# Designing a minibinder for a Nicotiana attenuata BRCT domain-containing protein

Target sequence: MPFNLRDEDYELKYKTKLKGAVIRAKTYPQALLKGYDIHLAAHVHPPVGTLSAIVKSAGGNVIHGLDQVKDYSKTIFVACEEDMDEALSAVKKGIWTFSSDWFMSCIMKQELDLGAPQFAESL

Starting binder: EVSEEQREFFFALQLAALNSGADLSEFKLLKEYFSGDSSSSSFSSDSKSDYESLFRSYGIDDPEEKRRIVRETFDRFADILEEVD

Computed backbone of the complex, before any changes:
Amino acid sequence: MPFNLRDEDYELKYKTKLKGAVIRAKTYPQALLKGYDIHLAAHVHPPVGTLSAIVKSAGGNVIHGLDQVKDYSKTIFVACEEDMDEALSAVKKGIWTFSSDWFMSCIMKQELDLGAPQFAESL
Amino acid sequence: EVSEEQREFFFALQLAALNSGADLSEFKLLKEYFSGDSSSSSFSSDSKSDYESLFRSYGIDDPEEKRRIVRETFDRFADILEEVD
């Protein structure tokens, strides 16, 4: 069948309606990540350049290292296994640490899910 | 060739464009750009640049595959936008 994203698959995977996500994105531009500082691991997928553009579009601020954290409760590190040492450092400092899969899920559903399991929670 | 996960990334770019204030006319211009329609007006959309960067990152060089991905992600998205307008 075609490449097209089907509503049934979207609703099953993301637990929300596709039309609802589109409405949220259109109604609340630059709101999803407003007030958050986002650091992206160097080897994330999709690439860091793509994720940076998405962060800025959603109202977030891209920072360039864990040494730039000002408010730990408003900082998210998007981690990957290729940069595990940085992920462990972030977790040790108490920084919200999630995978790129988590980040893309938040964008796809247009909801910031800070209650999800963190990247290194079971380490 | 292109995974389901990679296809979702292209759809996520459309949601990000909405986060930046894009409207239906900008998405139609994006579709025309990748279709090779030279009658479209010149545009410098950040979405165009984001799509090309992602295609390059995943090694998608075939113009027909690019057109298909953009067309298929756009058609469902455009239908939704028309419903909410």

Every structure and outcome here is a computed prediction, not a laboratory measurement.

## Helix 1 and its neighbours

Step 1 makes Phe9Tyr in binder helix 1, and predicted affinity improves on the starting design. The ring keeps its contacts with target Pro46 and Met104 and adds His45, so a polar-tipped aromatic may suit this loop edge. This variant becomes the working design.

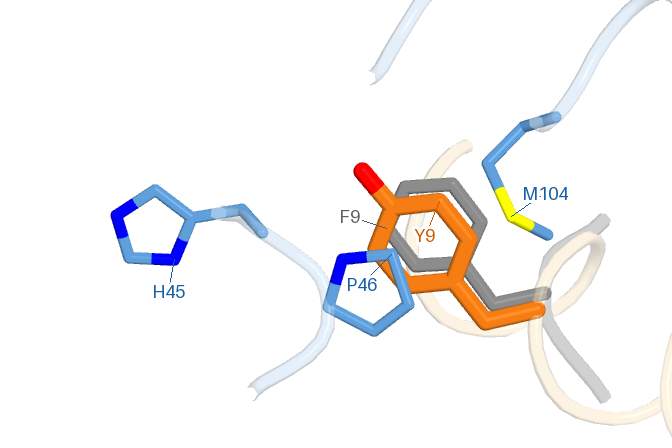
Phe9Tyr, with the old side chain gray, the new one orange, and target His45, Pro46 and Met104 blue. Throughout, dashed lines are the polar contacts of just the one model drawn; only those that persist from model to model count as bonds in the text.

Step 2 combines Asn19Asp, Tyr58His, Leu81Lys and Glu83Gly, and the predicted grip loosens sharply. The original residues hydrogen-bond to target Gln30 and Gln110, touch Pro47 and Val22, and pair with Lys19. The variant cannot be placed reliably, so its contacts offer no explanation. It is dropped.

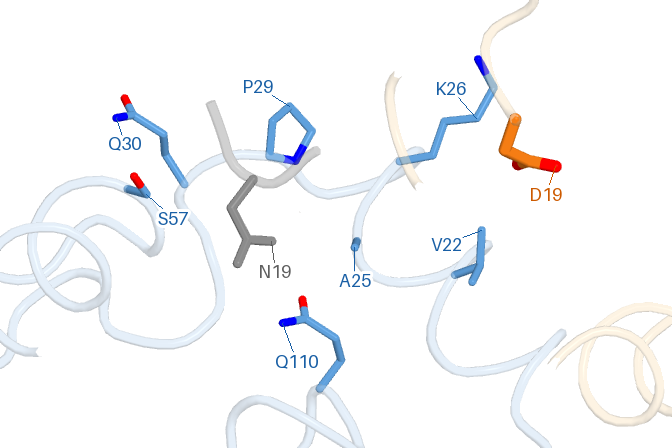
Asn19Asp, overlaid on the earlier pose, near target Gln30, Ser57 and Gln110.

With Glu8Asn and Asn19Gln in step 3, the binder is expected to bind less avidly. Both helix 1 positions keep their hydrogen bonds, but neutral Asn8 loses the salt bridge to target Lys13. Either that loss or the longer Gln19 could be responsible, and neither mutation is kept.

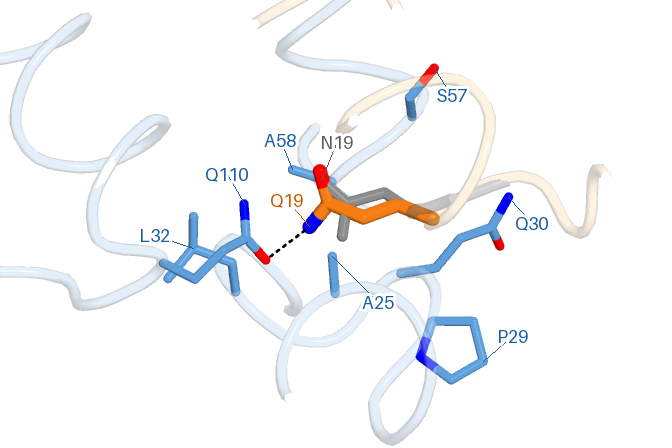
Asn19Gln among target Ala25, Gln30, Ser57 and Gln110.

Step 4 introduces Arg7Met, Leu15Phe, Ser20Glu and Arg76Glu, and modelled binding improves. Where Leu15 reaches target Val22 and Met108, Phe15 also covers target Leu18, Ala21, Ala25 and Gln110, plausibly filling a mostly hydrophobic patch better.

Binder Met7 only grazes target Phe3, Glu20 gives up a hydrogen bond to target Ser57, and Glu76 in helix 4 turns a salt bridge with target Asp7 into a like-charge approach. Phe15 is not tested alone, and all four join the working design.

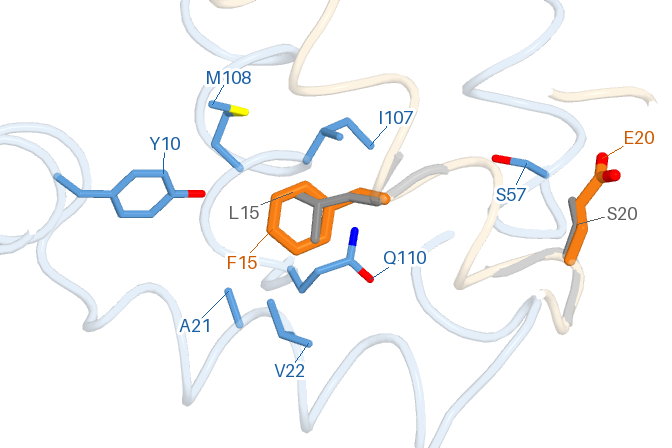
Leu15Phe and Ser20Glu with target Ala21, Val22, Ser57 and Met108.

Step 5 tries Gln6Val, Glu8Asp, Glu20Lys and Tyr51Phe, leaving predicted affinity about level. Asp8 preserves the links to target Lys13 and Tyr14, while binder positions 6 and 51 make no lasting contact. Lys20 rests against target Ser57 as glutamate does, suggesting that charge matters little there. The working design is unchanged.

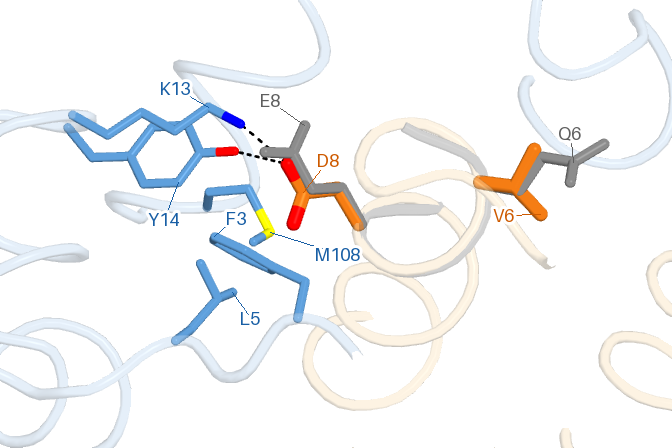
Glu8Asp and Gln6Val with target Lys13, Tyr14 and Met108.

Step 6 pairs Phe11Met in helix 1 with Asp50Asn in helix 3, and the computed grip tightens. Phe11 touches target Phe3, Tyr10, Leu18 and Met108, whereas Met11 retains only Met108. Binder position 50 skims target Ala53 either way.

Elsewhere, binder Asn19 and Glu76 gain hydrogen bonds to target Gln110 and Tyr14, while other polar links disappear. Flexible methionine may let the helices settle differently, but the contacts give no clear explanation. Both mutations carry forward.

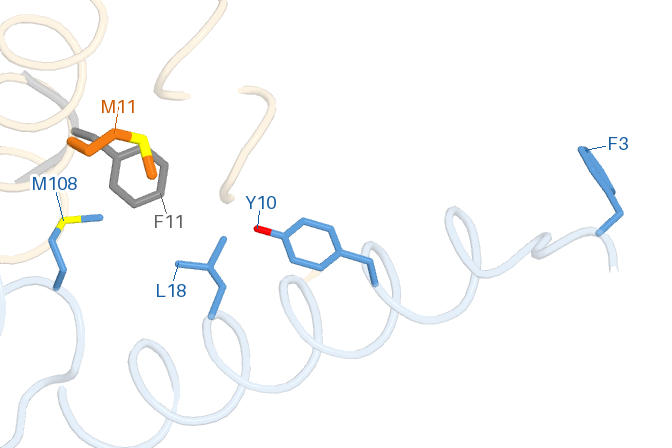
Phe11Met beside target Phe3, Tyr10, Leu18 and Met108.

## The surface around target Met104 and Met108

With Tyr9Ser, Glu20Gln, Tyr58Pro and Asp85Glu in step 7, the binder is predicted to bind far less avidly. Small Ser9 loses target His45 and scarcely reaches Pro46 and Met104, while proline may distort binder helix 3. Gln20 hydrogen-bonds to target Ser57 and Glu85 still pairs with target Lys26, apparently without compensating. The set is discarded.

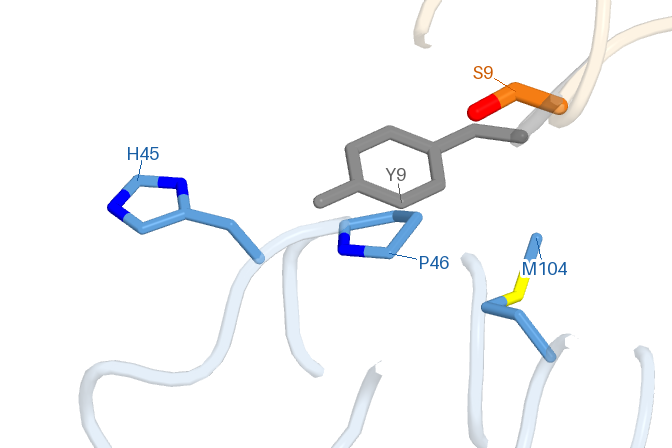
Tyr9Ser facing target His45, Pro46 and Met104.

Step 8 tests Ala12Gly alone, and predicted binding deteriorates. Alanine's methyl sits against target Met104, whereas glycine makes only glancing contacts nearby. Removing the methyl probably costs both packing and helix 1 stability, so alanine stays.

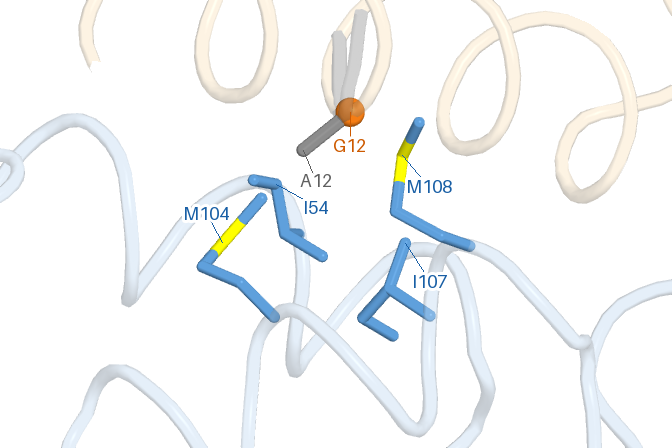
Ala12Gly near target Ile54, Met104, Ile107 and Met108.

Step 9 makes Phe15Tyr and Leu18Phe in helix 1, and predicted affinity falls steeply. In the working design, binder Phe15 and Leu18 both lie against target Val22. An added hydroxyl and a bulkier neighbour might overcrowd that patch, but no dependable pose emerges to check this. Neither is adopted.

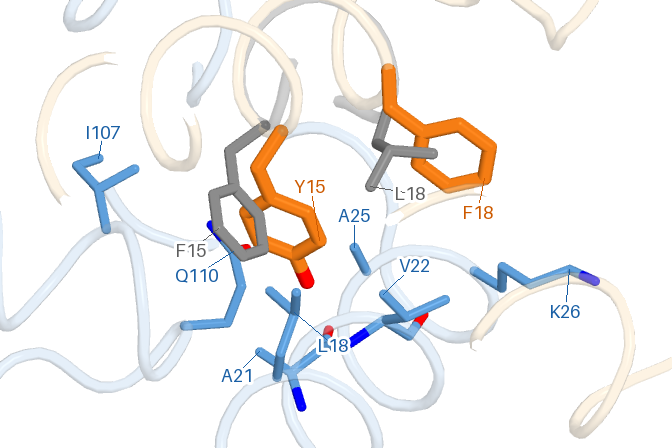
Phe15Tyr and Leu18Phe with target Ala21, Val22, Ala25 and Lys26.

## The flanks at target Thr50 and Val22

Step 10 combines Glu5Leu, Tyr9Phe, Phe77Val and Leu81Asn, and the modelled grip becomes much looser. Leu5 removes a like-charge approach to target Asp101, and Phe9 retains tyrosine's partners, even target His45. Suspicion therefore falls on helix 4, where Val77 loses target Val22 and polar Asn81 hydrogen-bonds to target Lys26, though undoing step 1 may contribute. None carries forward.

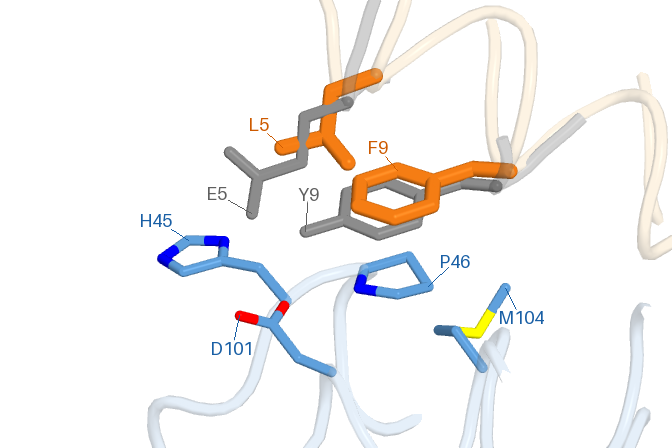
Tyr9Phe and Glu5Leu near target His45, Pro46, Asp101 and Met104.

With Leu54Gln in step 11, the binder is expected to bind much less avidly. This helix 3 leucine leans on target Thr50, which glutamine only brushes. The position seems to need a fitting hydrophobic side chain, perhaps also to support the binder's fold. Leucine is retained.

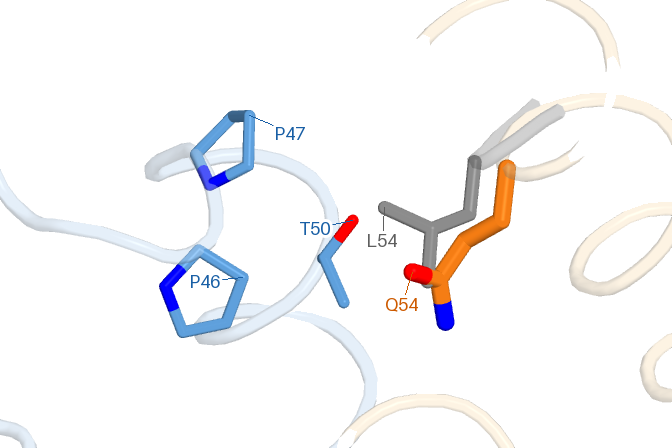
Leu54Gln beside target Pro46, Pro47 and Thr50.

Step 12 brings Ala16Ser, Asn50Ile, Phe77Leu and Glu83Tyr, and computed binding deteriorates greatly. Ser16 adds a hydrogen bond to target Ser57, and Ile50 settles against target Ala53. In helix 4, however, Leu77 hardly reaches target Val22 and Tyr83 forfeits the salt bridge to target Lys19. Those losses may outweigh the gains, and the set is dropped.

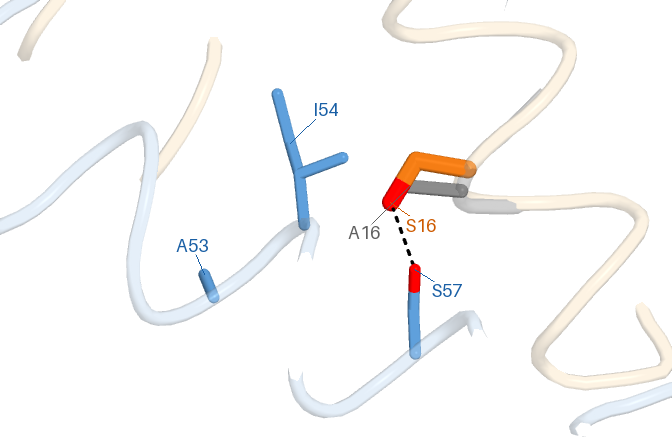
Ala16Ser with target Ala53, Ile54 and Ser57.

Step 13 makes Tyr9Val, Phe15His, Leu54Phe and Ile80Phe, with a large decline in predicted affinity. Val9 loses target His45, His15 trades some hydrophobic packing for hydrogen bonds, and Phe54 leaves target Thr50, while Phe80 keeps isoleucine's partners. The binder also shifts on the target, making blame hard to assign. The working design stands.

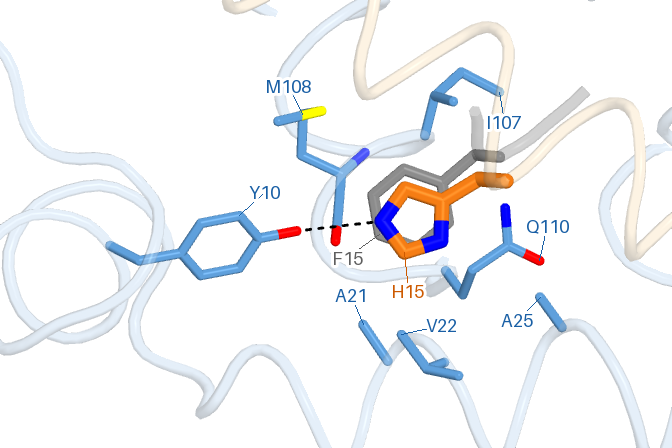
Phe15His among target Tyr10, Ala21, Val22 and Met108.

## The periphery and helix 4

Step 14 pairs Ser53Asn in helix 3 with Asp85Glu at the C-terminus, and the predicted grip loosens. Binder position 53 has no consistent target partner, and Glu85 keeps the salt bridge to target Lys26. These contacts do not explain the decline, and both mutations are set aside.

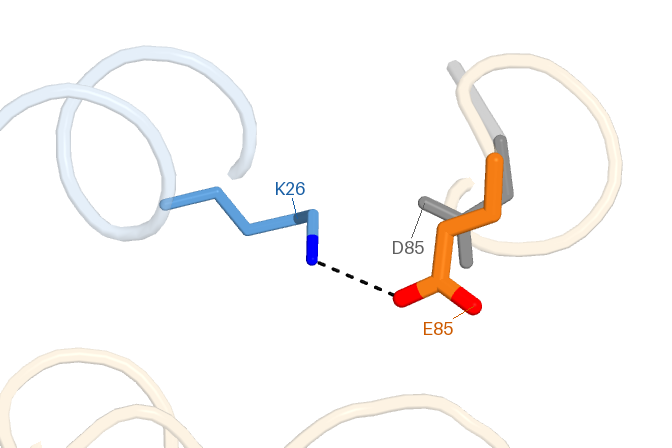
Asp85Glu next to target Lys26.

With Val2Ile near the N-terminus and Phe34Leu in helix 2, step 15 gives a binder predicted to bind less avidly. Neither position steadily engages the target before or after. The effect may be indirect, since binder Phe15 loses target Leu18 and binder Ala16 loses target Ile54. Neither mutation is kept.

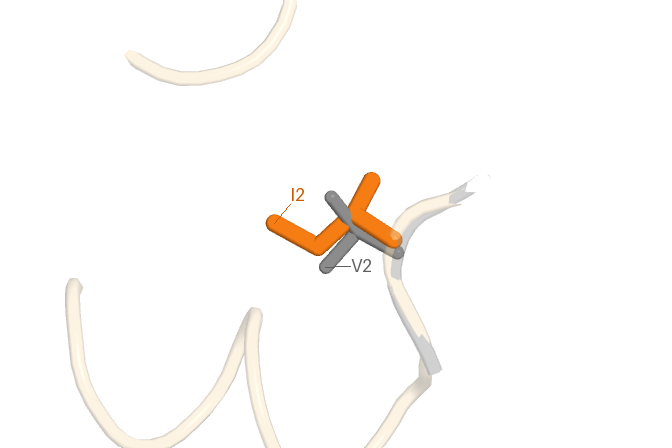
Val2Ile, with no target residue near enough to draw.

Step 16 tries Ser57Leu in helix 3 and Ile80Leu in helix 4, and modelled binding deteriorates sharply. Leu57 makes fuller contact with target Pro47, and Leu80 still meets target Leu18, Lys19 and Val22. Binder Leu18 and Val84 both lose target Lys26, hinting at altered seating, but the size of the drop is unexplained. Both mutations are rejected.

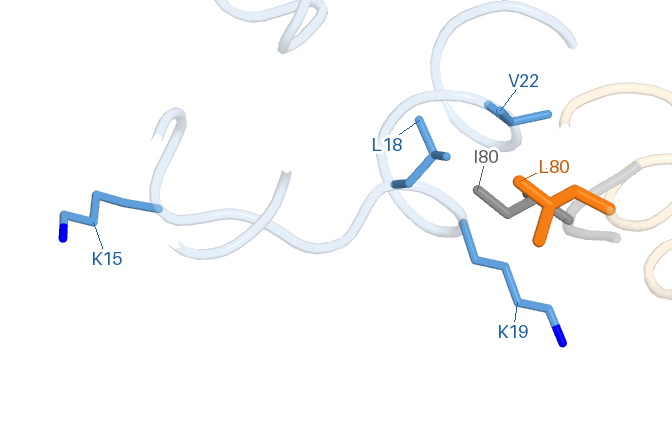
Ile80Leu against target Lys15, Leu18, Lys19 and Val22.

## What the target wants from a binder

The best design comes from step 6 and is predicted to bind far better than the start. It carries Arg7Met, Phe9Tyr, Phe11Met, Leu15Phe, Ser20Glu, Asp50Asn and Arg76Glu.

Final binder: EVSEEQMEYFMALQFAALNEGADLSEFKLLKEYFSGDSSSSSFSSDSKSNYESLFRSYGIDDPEEKRRIVRETFDEFADILEEVD

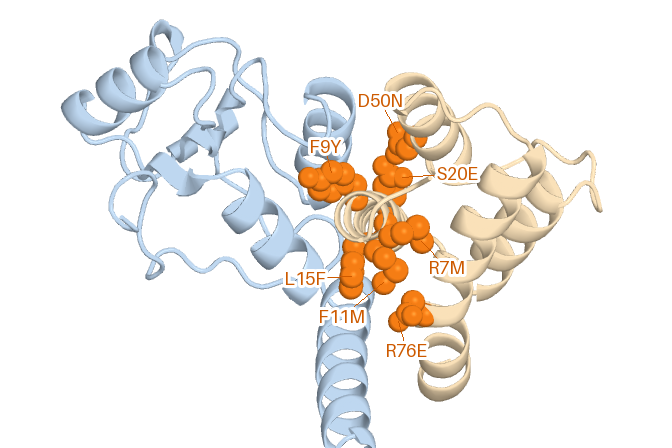
The final complex, with the target pale blue, the binder pale orange and the mutated side chains as orange spheres.

The predictions favor a largely hydrophobic face on binder helix 1. Tyr9 lies at target His45 and Pro46, Ala12 at target Met104, Met11 at target Met108, and Phe15 between target Val22 and Met108. Binder Leu13 and Ala16 cover target Ile54, while Asn19 hydrogen-bonds to target Gln110.

On the flanks, they favor binder Leu54 against target Thr50, and Phe77 and Ile80 against target Val22. Acidic side chains at binder positions 83 and 85 pair with target Lys19 and Lys26.

The clearest changes to avoid are glycine at binder position 12 and glutamine at 54, each tested alone. Small residues at 9 or 77, more polar rings at 15, polar residues at 81 and loss of the acid at 83 are also disfavored, though only in combination with other mutations. An extra salt bridge is no guarantee either: binder Glu8 regains target Lys13 in several variants predicted to bind more weakly.